Nanobody replacements against a Roseateles ASCH domain-containing protein

A loop proline, set just before a short helix, marked the centre of the site on the target, an ASCH domain-containing protein from unclassified Roseateles. The binder was a nanobody, numbered here sequentially along its chain. All structures and effects on binding came from computational prediction, and none was measured in a laboratory.

Target sequence: MDPNSEFALDQSFTALAVLSPAGKLIAQGRHRLELRSWCPPQLPLRDLLIIESRRQVASEDQLDPEAAGVALVDVLSVEPWPSAPGMYGWRLGNVRPITPKLSPLPARGGLYTICLSSLAETAVT

Starting nanobody: QVQLVESGGGLVQVGGSLRLSCVVSGSVPSNPDMGWYRQAPGKRREMVADIFSDGDKDYAGSVKGRFTISRDNAKKTSYLQMNNVKPEDTGVYYCRLFEIIDYWGQGTQVTVSS

Here is the predicted structure of the unmutated complex.
């Protein structure tokens, strides 16, 4: 909750880009784990904005400017993935689909920040 | 262990047709979500078509109306029917299985010639 709501304050979200169709599957609650070779900086990571790109975005240098915000999730825990050494499973919960999806939004590698004042109004719990 | 093997690639003339197949082996759900992706030299891998467990399909704008994704769950096989191919369809085509770990095939080359 933004304590300074009397002014039009930007709301920022930590975002994670995923390759289509992982975003759709996450938004539908069918994909509850995300595998990465790195961990979030702290847990729980709340209100993570899932951005779905139709093109692979592998590094922070790469950008897909026409991706879409499809869900807010929480990352509840992270565990090493037993069948893929060096990989971590991010357990996703509290899935809140964004309908209609927010497009266009930029997709970038890693965790990044999107500052959108209208996003919270479309995210339903 | 899950393996995906693509086949059906090759040389095809502009305006022609080609059918790609992807056979899944190993322990997988009976009705998995699957997709086809492609990568041209010097370009990023991009989505071509997806087929979901509920029967829903999605296509890249550049192939909509020309390509059709389908599957035969009894054969654990996904198909990509490519019609009216264009030079920009040239690339390596990859099959993808959407599970907790994404599984990818090794790819099959499609070359569109005039």
């Amino acid at each position: 909750m933004d304590p300074n709501s009397e002014f039009a304050l930007d709301q920022s979200f930590t975002a994670l880009a995923v390759l289509s169709p992982a975003g759709k599957l996450i938004a539908q609650g069918r994909h509850r784990l995300e595998l990465r070779s790195w961990c979030p900086p702290q847990l729980p990571l709340r209100d993570l904005l899932i951005i779905e790109s139709r093109r692979q975005v592998a590094s922070e240098d790469q950008l897909d400017p026409e991706a879409a915000g499809v869900a807010l999730v929480d990352v509840l825990s992270v565990e090493p993935w037993p069948s893929a050494p060096g990989m971590y499973g991010w357990r996703l919960g509290n899935v809140r689909p964004i309908t209609p999806k927010l497009s266009p939004l930029p997709a970038r590698g890693g965790l990044y920040t999107i500052c959108l004042s209208s996003l919270a109004e479309t995210a339903v719990t | 262990q899950v393996q995906l093997v693509e086949s059906g690639g090759g040389l095809v003339q502009v305006g022609g047709s080609l059918r790609l197949s992807c056979v899944v082996s190993g322990s997988v759900p009976s009705n998995p979500d699957m997709g086809w992706y492609r990568q041209a030299p010097g370009k990023r891998r991009e989505m071509v078509a997806d087929i979901f467990s509920d029967g829903d399909k999605d296509y890249a704008g550049s192939v909509k109306g020309r390509f059709t994704i389908s599957r035969d769950n009894a054969k654990k096989t996904s198909y990509l029917q490519m019609n009216n191919v264009k030079p920009e369809d040239t690339g390596v085509y990859y099959c993808r299985l959407f599970e907790i770990i994404d599984y990818w095939g090794q790819g099959t080359q499609v070359t569109v010639s005039s």

That proline, the target's Pro21, lay against the binder's CDR2 and CDR3. Around it were the hydrophobic Leu19 and Leu25 and the basic Lys24, Arg30 and Arg54. The starting nanobody was the first working design.

Trial 1. With R96P in CDR3, binding was predicted to be poorer. Arg96 had rested against the target's Leu19 and hydrogen-bonded to the Ser20 backbone. The variant could not be placed reliably, but proline cannot donate that bond and may also have distorted the base of the loop.

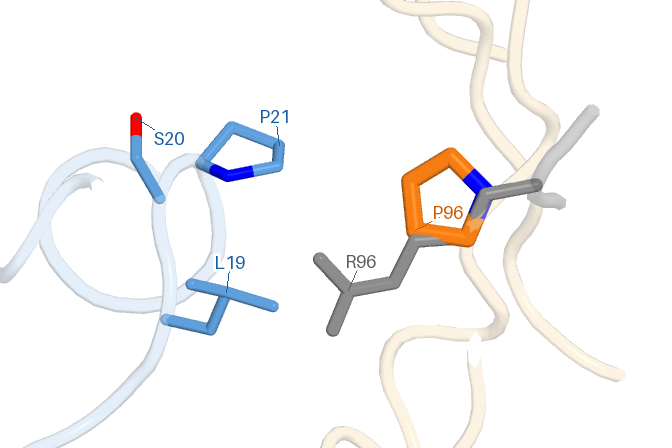
R96P near the target's Leu19, Ser20 and Pro21, with the old side chain gray, the new one orange and target residues blue. Only one of the repeated predictions is pictured each time, with dashes for its possible hydrogen bonds; some don't hold up in repeat predictions, and the text doesn't count them.

Trial 2. Following E99Q/I100M in CDR3, predicted binding was reduced. Glu99 had only grazed the target's His31, while Ile100 lay against Leu33 and Trp81. No dependable pose emerged. Flexible methionine may have suited that hydrophobic patch less than a branched side chain, though the lost charge could also have mattered.

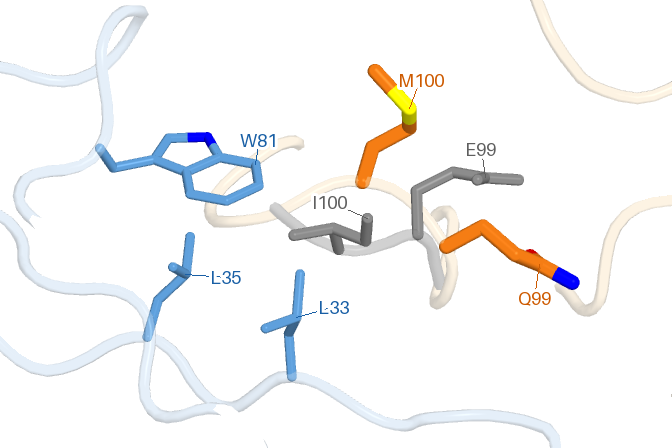
E99Q/I100M laid onto the earlier design's pose, with the target's Leu33, Leu35 and Trp81.

Trial 3. The binder bearing Y59L/F98W was expected to engage the target less tightly than the working design. Tyr59 in CDR2 had bonded to the target's Arg54 through its backbone, and Phe98 in CDR3 had covered Pro21 and Leu25. Tryptophan was perhaps too bulky there, but the pose was uncertain and either replacement could have been responsible.

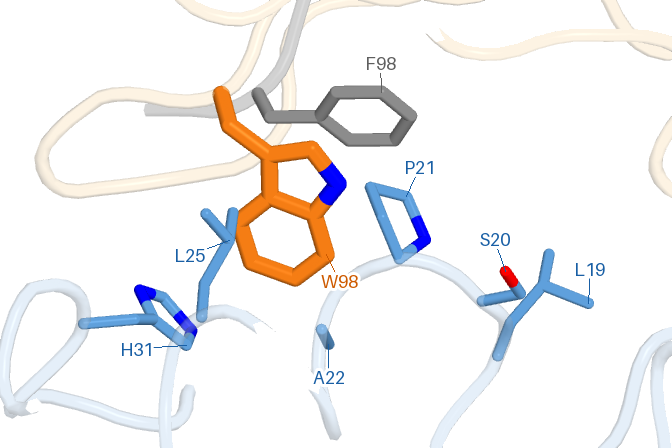
F98W among the target's Pro21, Ala22, Leu25 and His31.

Trial 4. When D56R was made in CDR2, weaker binding was predicted. Asp56 had formed a salt bridge with Lys24 on the target's helix. Although the variant's position was unresolved, repulsion between arginine and lysine was a plausible cause.

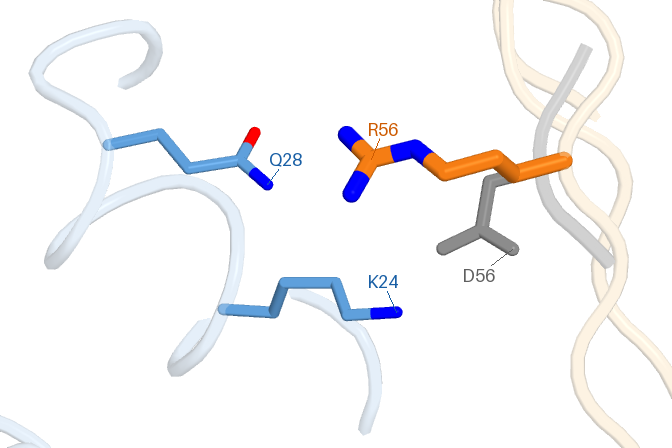
D56R beside the target's Lys24 and Gln28.

Trial 5. Following F98Y/I100V in CDR3, modelled binding was enhanced, and the variant became the working design. Tyr98 kept the contacts with the target's Pro21 and Leu25 and added Ala22 and His31. The smaller Val100 still met Leu33 and Trp81. Elsewhere, the binder's Asp33 reached Leu25 and its Asp50 hydrogen-bonded to Ser20. This suggested closer seating, which could not be credited to either replacement alone.

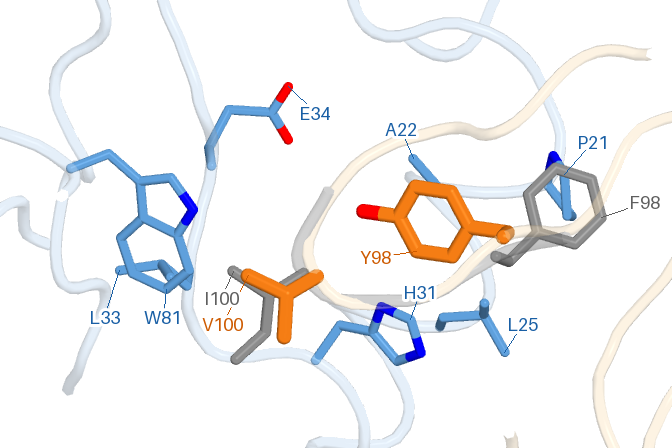
F98Y/I100V with the target's Pro21, Ala22, Leu25, His31, Leu33 and Trp81.

Trial 6. The binder bearing D50R/Y98L was predicted to hold the target far less tightly than the working design. Asp50 in CDR2 had touched the target's Ser20 and Pro21, and Tyr98 had spanned Pro21 and the adjoining helix. No credible pose was found. A long cation may have crowded this basic site, and leucine lacked the flat ring that often packs well on proline.

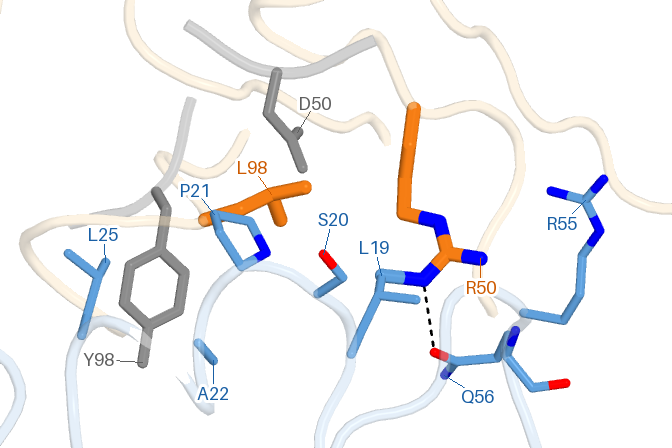
D50R/Y98L near the target's Ser20, Pro21, Ala22 and Leu25.

Trial 7. With F52L in CDR2, binding was computed to be better, and the replacement was carried forward. Phe52 had contacted the target's Pro21 and Lys24, and Leu52 kept both while also reaching Leu25. A branched aliphatic group seemed to fit the helix face better than a rigid ring. The gain came even though the binder's Asp50 lost its bond to Ser20 and its Arg96 left Leu19.

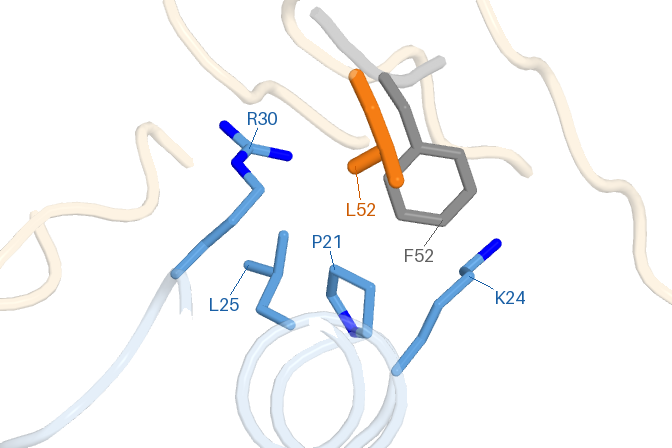
F52L against the target's Pro21, Lys24 and Leu25.

Trial 8. Following D58R/I101L, predicted binding was greatly reduced. Asp58 in CDR2 had paired with the target's Arg54, while Ile101 in CDR3 lay on Leu35 and Trp81. The new pose was unreliable. Charge reversal opposite Arg54 was the likelier cause, though leucine's different branching may have contributed.

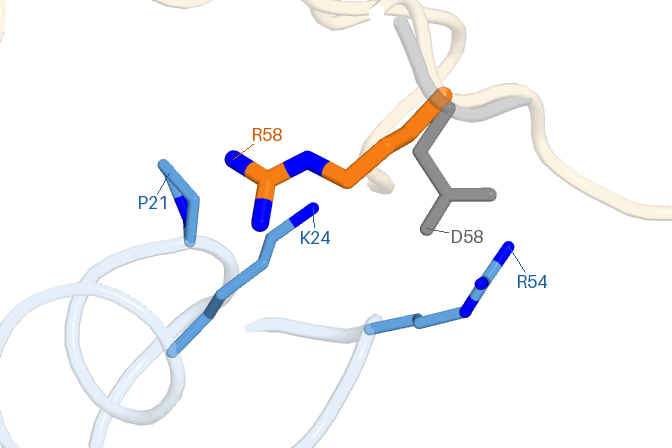
D58R laid onto the earlier design's pose, with the target's Pro21, Lys24 and Arg54.

Trial 9. The binder bearing D33Q/D58E was expected to bind much less tightly than the working design. Asp33 in CDR1 had touched the target's Leu25 and formed a salt bridge with Arg30, as Asp58 had with Arg54. The variant could not be positioned with confidence. Glutamine removed one charge and glutamate extended the reach of the other, so both pairings may have suffered.

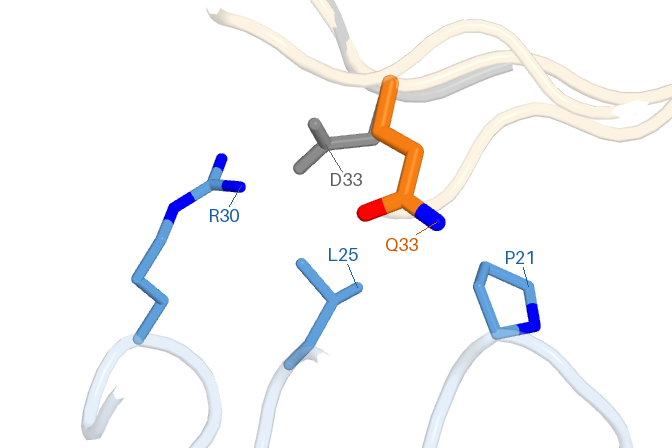
D33Q laid onto the earlier design's pose, near the target's Pro21, Leu25 and Arg30.

Trial 10. When D58Y/V100Y was made, binding was predicted to be far poorer. Tyr58 gave up the charge that had paired with the target's Arg54, and Tyr100 put a large ring where valine had met Leu33 and Trp81. Without a trustworthy pose, lost charge and crowding both remained possible explanations.

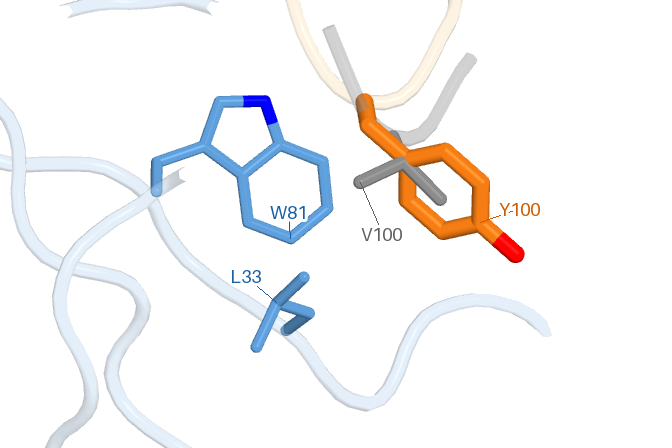
V100Y next to the target's Leu33 and Trp81.

Trial 11. Following Y98F/D102S in CDR3, computed binding was enhanced, and this became the working design. Tyr98 had by then contacted the target's Ala22 and Leu25 and hydrogen-bonded to His31. Phe98 gave up His31 and covered Pro21, Ala22 and Leu25, so the hydroxyl appeared dispensable. Neither Asp102 nor Ser102 made a lasting target contact, but an indirect benefit from removing that charge could not be excluded.

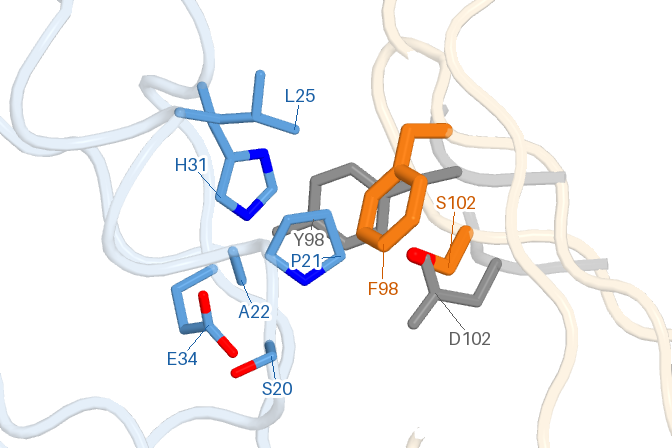
Y98F/D102S with the target's Pro21, Ala22, Leu25, His31 and Glu34.

Trial 12. The binder bearing L52F was predicted to engage the target far less tightly than the working design. Leu52 now lay on the target's Lys24 and Leu25. Phenylalanine kept both and added Pro21, but the binder's Phe98 lost Ala22. The ring may have nudged CDR3 away from the helix, although the contacts hardly explained so large a drop.

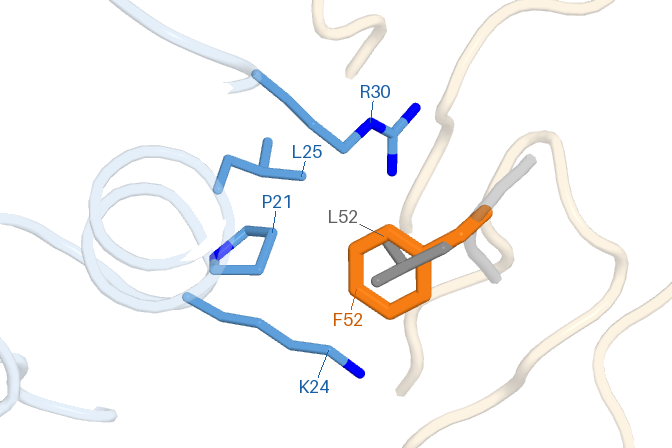
L52F beside the target's Pro21, Lys24 and Leu25.

Trial 13. With D50V/D58A in CDR2, poorer binding was expected. Val50 touched the target's Pro21 as aspartate had, whereas Ala58 lost the Arg54 salt bridge and found no other partner. The binder's Met47 also left Ser20, and its Val100 left Trp81. The missing bridge was a likely contributor, though it was not tested alone.

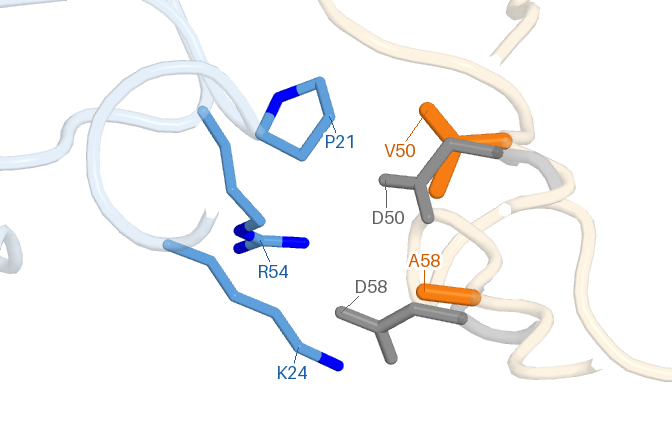
D50V/D58A near the target's Pro21, Lys24 and Arg54.

Trial 14. Following L52F/V100L, modelled binding fell sharply. Phe52 again added the target's Pro21 to Lys24 and Leu25, and Leu100 kept valine's contact with Trp81. The binder's Asp50 regained its bond to Ser20, but Met47 lost Ser20 and Ile101 lost Trp81. Since L52F alone had caused a large predicted drop, the effect of Leu100 was unclear.

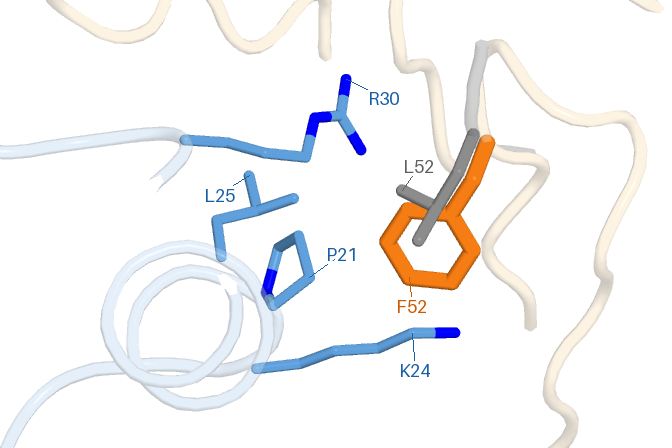
L52F with the target's Pro21, Lys24, Leu25 and Arg30.

Trial 15. The binder bearing L52G/D58E in CDR2 was computed to bind far less tightly than the working design. Glycine abandoned leucine's packing on the target's Lys24 and Leu25, and Glu58 paired with Lys24 instead of Arg54. The new salt bridge apparently did not make up for what was lost.

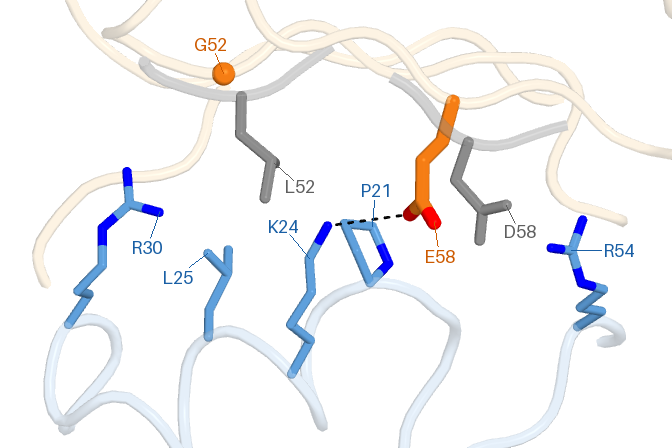
L52G/D58E among the target's Pro21, Lys24, Leu25 and Arg54.

Trial 16. When D33E/S53N was made, binding was predicted to be poorer. Glu33 in CDR1 kept the salt bridge to the target's Arg30 but lost Leu25, and Asn53 in CDR2 kept serine's hydrogen bond to Arg30. The binder's Met47 lost Ser20 and its Phe98 lost Ala22. The longer side chains may have preserved the polar bonds at the expense of nearby packing.

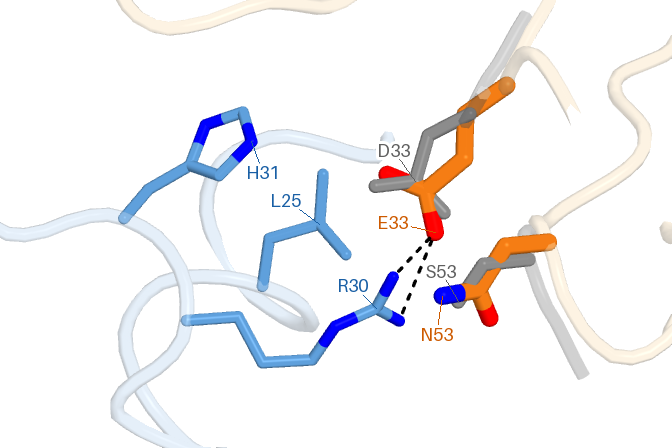
D33E/S53N facing the target's Leu25, Arg30 and His31.

The best design overall came from trial 11 and differed from the start by F52L/I100V/D102S. Its predicted binding was far better than the starting nanobody's, and its interface was modelled with moderate confidence.

Final nanobody: QVQLVESGGGLVQVGGSLRLSCVVSGSVPSNPDMGWYRQAPGKRREMVADILSDGDKDYAGSVKGRFTISRDNAKKTSYLQMNNVKPEDTGVYYCRLFEVISYWGQGTQVTVSS

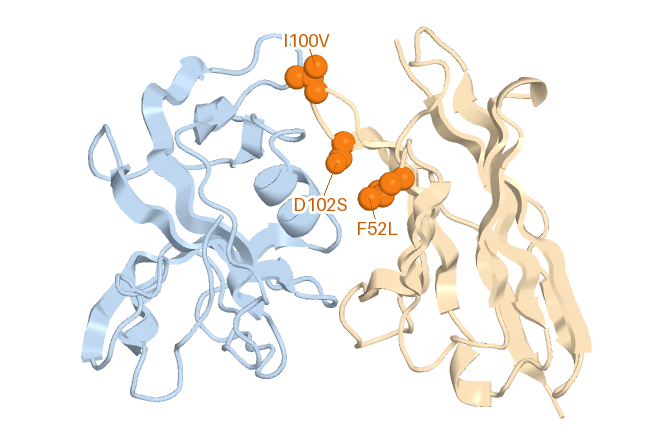
The final complex, with the target pale blue, the binder pale orange and side chains that differ from the start as orange spheres.

The predictions favored compact hydrophobic packing flanked by short acidic side chains. On the binder, that meant leucine at 52 against the target's Lys24 and Leu25, phenylalanine or tyrosine at 98 over Pro21 and the helix, and Val100 and Ile101 beside Trp81. Asp33 and Ser53 met the target's Arg30, and Asp58 met Arg54. Every variant that altered Asp58 fared worse, though each carried a second replacement.

The framework contacts were present from the start and went untested. The binder's Tyr37 and Trp104 lay on the target's Leu19, while its Arg45 and Met47 formed backbone bonds with Gln56 and Arg54.

The predictions argued against phenylalanine at 52, arginine at 56 and proline at 96. Less directly, they disfavored glycine at 52, arginine at 50 or 58, bulky residues at 100 and longer side chains opposite the target's Arg30.